Student: The target is a B3/B4 tRNA-binding domain-containing protein from Spirochaetota, and its site is a patch of helix and neighbouring loops. The binder is a nanobody, numbered sequentially rather than by an antibody scheme.

Target: MDTQLIFDADESLKGLSIGVVEVKGLDWSAASTEGSYDKTLVDALADAKTKGEALVSASRKAAVRSMLRHGAYKPAGRAKPSSEYLLQALLEDDFPSVNHFVDAVNVVSLVSGYPISIIDLEKAGSDLILRRARAGENYIFNAGGQTIDLADLLCVCRRAEGASAGVYTPTANPVRDSMATKIFPGASSAVAFIYAPVGAENADLESACARLAEYLGQASAGAEWRVIAIK

Starting binder: QVQLQESGGGLVQAGGSLRLSCAASGFTSIPAVTGWYRQAPGKEREFVAAIYDDGNTDYADSVKGRFTISRDNAKNTVYLQMNSLKPEDTAVYYCAANKDGNDYEMKYWGQGTQVTVSS

Tutor: Every structure and effect on binding here comes from computation, not experiment. Each mutant is compared with the baseline, the best design so far.

Student: Good or bad for binding: lysine in place of the binder's Tyr52, with asparagine in place of Tyr104?

Tutor: Bad, with a large predicted loss. Tyr52, in CDR2, rests against target Arg78 and hydrogen-bonds to Gln146. Tyr104, in CDR3, touches target Val98, Val102, Lys182 and Phe184. The mutant cannot be placed reliably, and neither swap can be blamed alone.

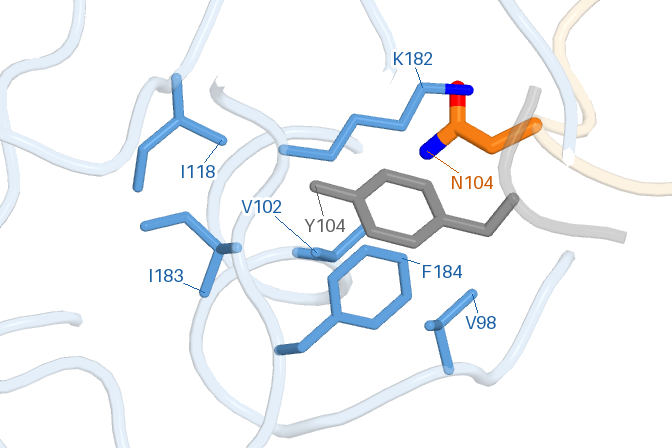
Asparagine in place of Tyr104, overlaid on the baseline pose, with the old side chain gray, the new one orange and target residues including Val98, Lys182 and Phe184 blue. Here and below, any dashes link polar atoms that lie close in one sampled model; the text counts only contacts that most of the models share.

Student: I'm thinking about isoleucine in place of Lys99, in CDR3. Worth it?

Tutor: Probably not; binding is predicted to fall sharply. Lys99 forms salt bridges with target Glu92 and Asp94. The mutant's pose is uncertain, but losing a positive charge beside these acids is a plausible cause.

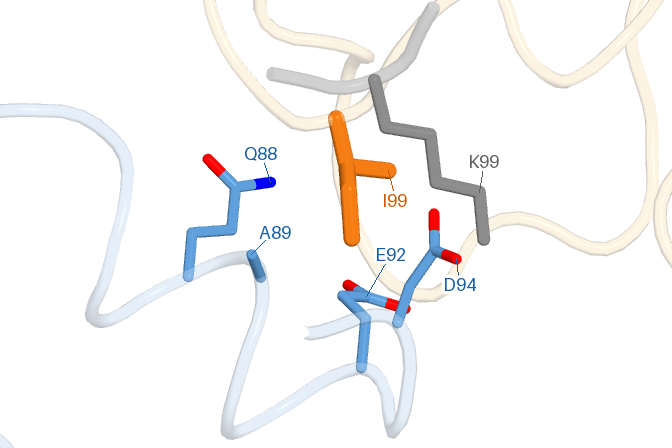
Isoleucine in place of Lys99, near target Glu92 and Asp94.

Student: Is it true that threonine in place of Tyr104 leaves binding unaffected?

Tutor: No, predicted binding rises, and this becomes the baseline. Tyrosine's packing and its hydrogen bond to the backbone of target Ile183 give way to faint contact with Phe141, Asn142 and Arg176. That hardly explains a gain; perhaps the smaller residue lets the binder settle differently.

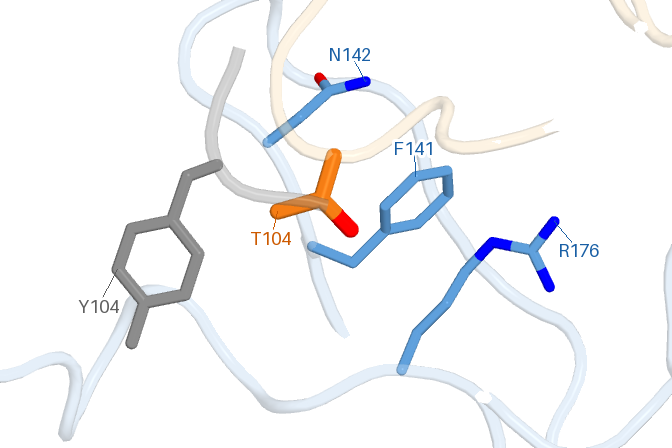
Threonine in place of Tyr104, near target Phe141, Asn142 and Arg176, with the old binder overlaid on the new pose.

Student: Does leucine in place of Gly101, with alanine in place of Asn102, hurt binding?

Tutor: No, it is predicted to help, and both swaps carry forward. The old CDR3 residues only graze target Tyr85. Leu101 lies against target Arg78 and Tyr85, its backbone hydrogen-bonding to Arg176, while Ala102 meets target Tyr85 and Pro96. The pair's nonpolar packing probably outweighs the lost salt bridge between binder Asp103 and target Arg176.

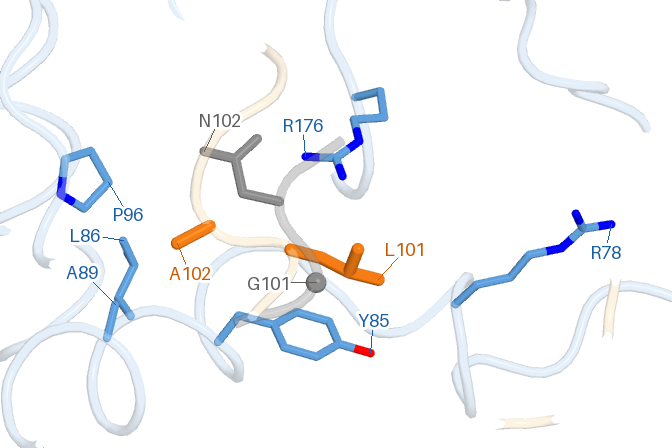
Leucine in place of Gly101 and alanine in place of Asn102, near target Arg78, Tyr85, Pro96 and Arg176.

Student: Does alanine in place of Asp100 tend to improve or spoil binding?

Tutor: Neither, in the predictions, so Asp100 stays. Both residues touch target Ala89. Alanine removes a negative charge near target Glu92 and Asp94, but that relief alone seems insufficient.

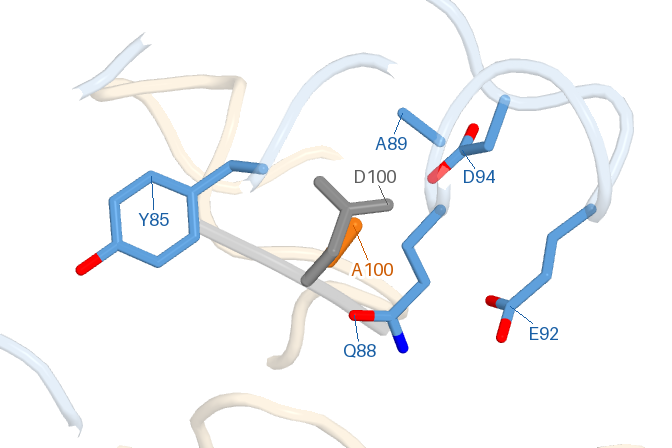
Alanine in place of Asp100, near target Ala89, Glu92 and Asp94.

Student: Good or bad: tyrosine in place of Asp100?

Tutor: Bad; modelled binding is far weaker. Tyrosine reaches beyond target Ala89 to Gln88, Glu92 and Asp94, but binder Lys107 loses its hydrogen bond to the backbone of target Asp94. The bulky ring may displace its neighbours.

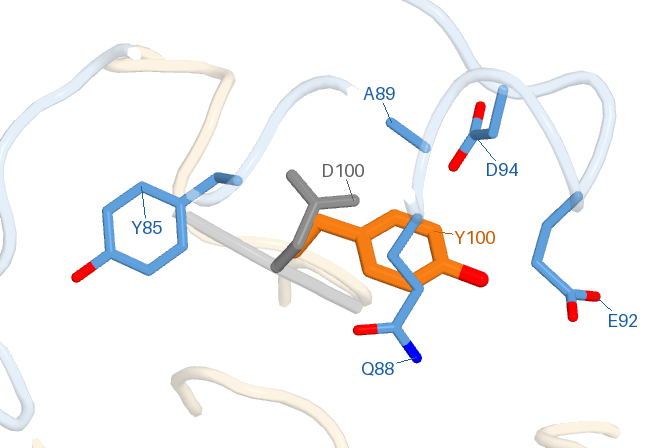
Tyrosine in place of Asp100, near target Gln88, Ala89, Glu92 and Asp94.

Student: What about arginine in place of Ala102, with methionine in place of Asp103? Worth it?

Tutor: Probably not; a steep drop is expected. Arg102 trades alanine's contacts with target Tyr85 and Pro96 for hydrogen bonds to Ser82, Asn106 and the Ile116 backbone. Met103 touches target Pro96, as aspartate does. Accommodating arginine may shift the loop, though either swap could be responsible.

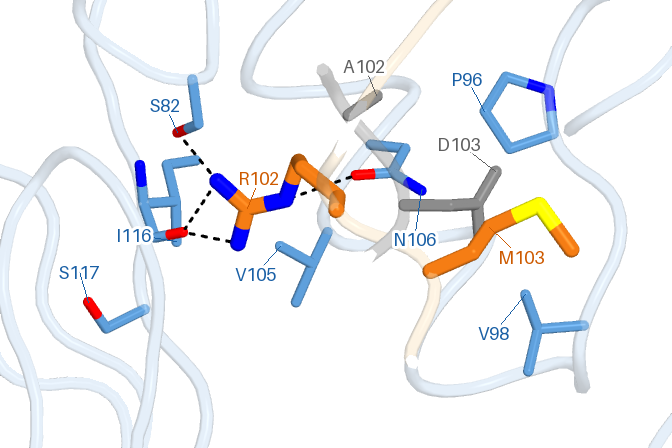
Arginine in place of Ala102 and methionine in place of Asp103, near target Ser82, Pro96, Asn106 and Ile116, with the old binder overlaid on the new pose.

Student: Is it true that asparagine in place of Asp58 makes no difference?

Tutor: No, predicted binding drops greatly. In the baseline, this CDR2 aspartate forms a salt bridge with target Arg78. Asparagine is similar in shape but neutral, which suggests the charge matters, although the mutant has no dependable pose.

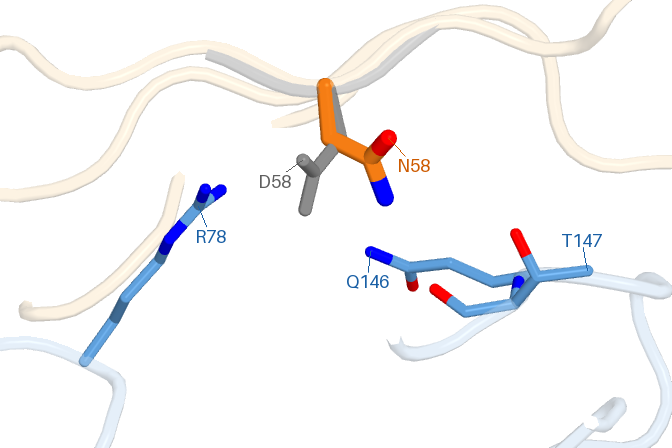
Asparagine in place of Asp58, overlaid on the baseline pose near target Arg78 and Gln146.

Student: Does threonine in place of Asp100 hurt binding?

Tutor: No, computed binding improves, making this the baseline. Threonine keeps the contact with target Ala89, adds Gln88 and Glu92, and sheds the repelling charge. Binder Lys99 also settles against target Asp94. Given alanine and tyrosine, the position seems to suit a compact, neutral, polar residue.

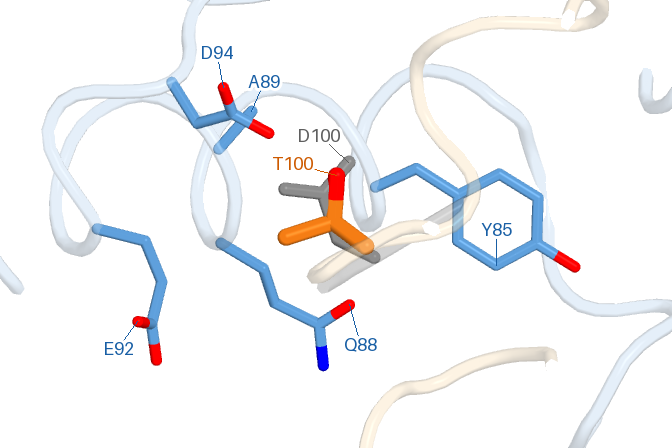
Threonine in place of Asp100, near target Gln88, Ala89 and Glu92.

Student: Would aspartate in place of Tyr52 improve or spoil binding?

Tutor: It is predicted to spoil it badly. Aspartate gains a salt bridge with target Arg78, but binder positions 52 and 58 both lose their hydrogen bonds to target Gln146, and CDR3 loses packing against Pro96 and Phe141. One new charge pair apparently cannot repay all that.

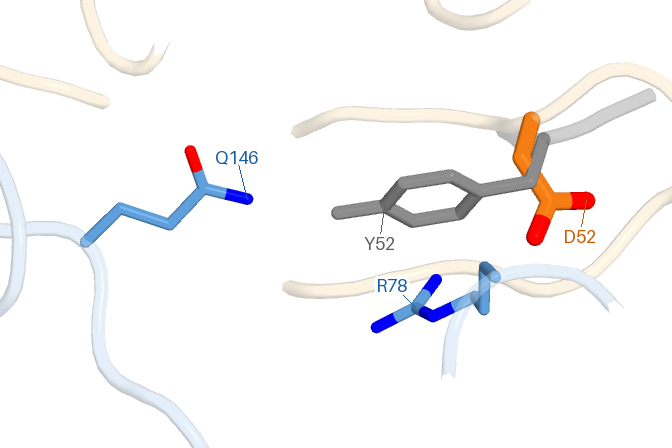
Aspartate in place of Tyr52, near target Arg78 and Gln146.

Student: Good or bad: aspartate in place of Thr104?

Tutor: Neither; predicted binding is about the same, so Thr104 stays. Both touch target Phe141 and hydrogen-bond through their backbone to Asn142. Aspartate adds salt bridges with target Arg176 and Lys182, perhaps offset by the cost of stripping water from the charges.

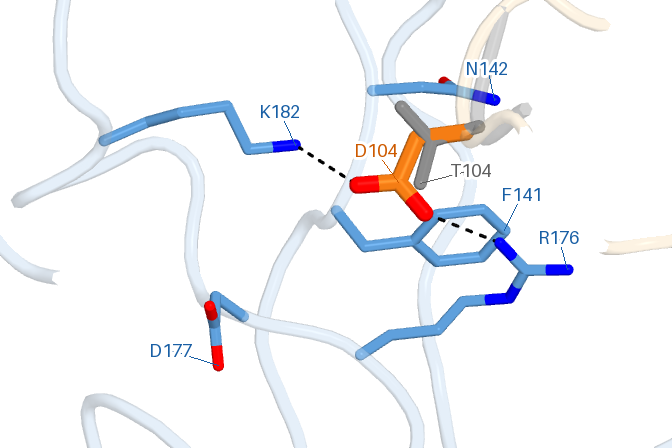
Aspartate in place of Thr104, near target Phe141, Asn142, Arg176 and Lys182.

Student: I'm considering valine in place of Ala102. Worth it?

Tutor: Probably not; binding is expected to be far weaker. Alanine now nestles among target Tyr85, Leu86 and Pro96. Valine also reaches Ala89, but binder Asp103 and Lys107 lose their packing against target Pro96 and Asp94, respectively. The space looks too tight for a branched side chain.

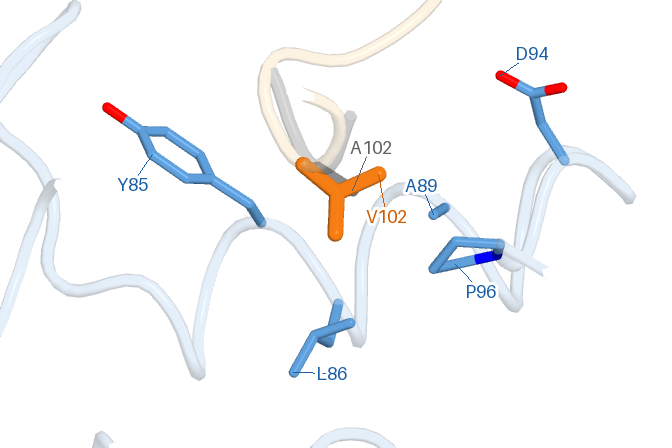
Valine in place of Ala102, near target Tyr85, Leu86, Ala89 and Pro96.

Student: Is it true that glycine in place of Thr104 leaves binding unaffected?

Tutor: No, modelled binding drops. The backbone hydrogen bond to target Asn142 survives, but packing against Phe141 and Arg176 disappears, and binder Ala102 loses contact with target Tyr85 and Pro96. A modest side chain here may steady the loop.

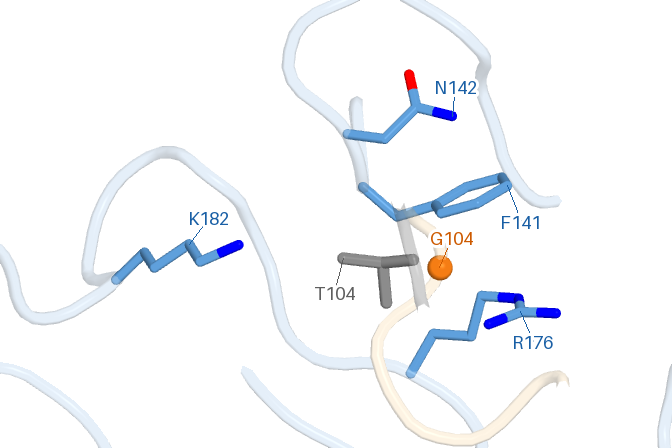
Glycine in place of Thr104, near target Phe141, Asn142 and Arg176.

Student: Does serine in place of Thr100 hurt binding?

Tutor: No, predicted binding is essentially unchanged, and Thr100 stays. Serine still touches target Gln88 and Ala89, so threonine's extra contact with Glu92 seems dispensable.

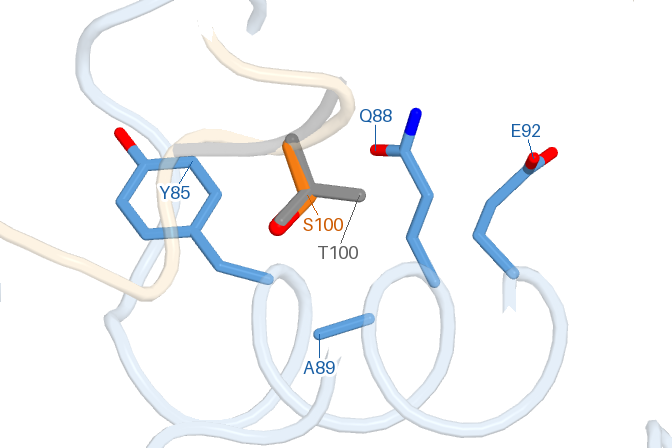
Serine in place of Thr100, near target Gln88, Ala89 and Glu92.

Student: Does tryptophan in place of Asn56, with phenylalanine in place of Ala102, tend to improve or spoil binding?

Tutor: It is expected to spoil it severely. Asn56, in CDR2, leans on target Arg78, and Ala102 fits against target Tyr85, Leu86 and Pro96. No trustworthy pose emerges for the mutant. Crowding at position 102 would agree with the valine result, but tryptophan may contribute.

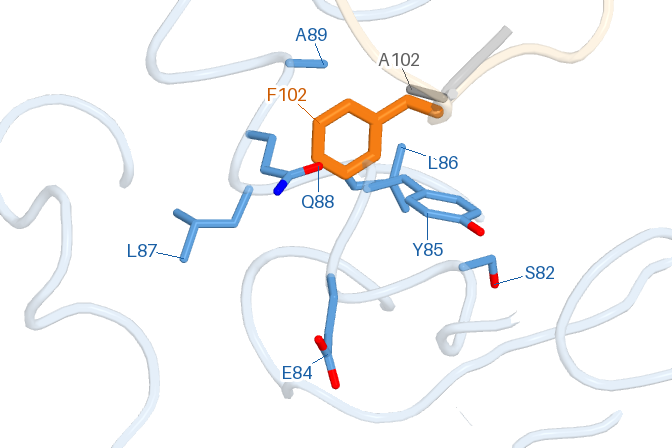
Phenylalanine in place of Ala102, overlaid on the baseline pose near target Tyr85, Leu86 and Ala89.

Student: Which design comes out best?

Tutor: The one carrying Thr100, Leu101, Ala102 and Thr104, which has a confidently modelled interface and is predicted to bind far better than the start.

Final binder: QVQLQESGGGLVQAGGSLRLSCAASGFTSIPAVTGWYRQAPGKEREFVAAIYDDGNTDYADSVKGRFTISRDNAKNTVYLQMNSLKPEDTAVYYCAANKTLADTEMKYWGQGTQVTVSS

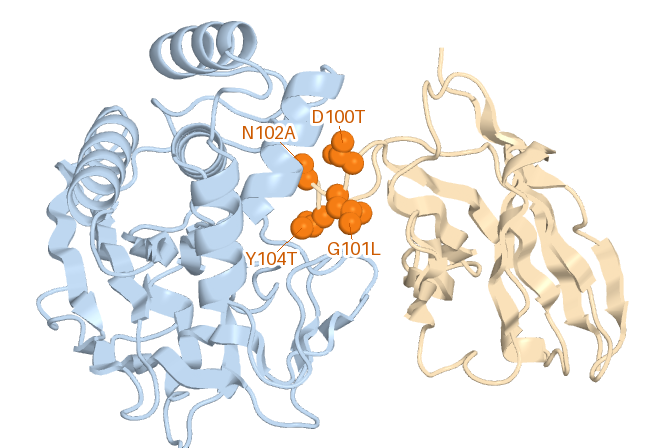
The final complex, with the target pale blue, the binder pale orange and side chains that differ from the start as orange spheres.

Student: So what does this target want from a binder?

Tutor: In CDR3, the predictions favor a close fit against the target helix: threonine or serine at 100, then leucine and alanine at 101 and 102, whose benefit is seen only as a pair. At 104 they favor threonine or aspartate against target Phe141, over tyrosine or glycine.

They also favor keeping binder Lys99 near target Asp94, and binder Tyr52 and a negative Asp58 facing target Arg78 and Gln146. Binder Phe47 pairs its backbone with target Gly144, and binder Lys107 and Tyr108 bond to target Asp94, though no swap tests those three.

They argue against a bulky ring at 100, enlarging Ala102, and adding a salt bridge or extra packing at the expense of neighbouring contacts.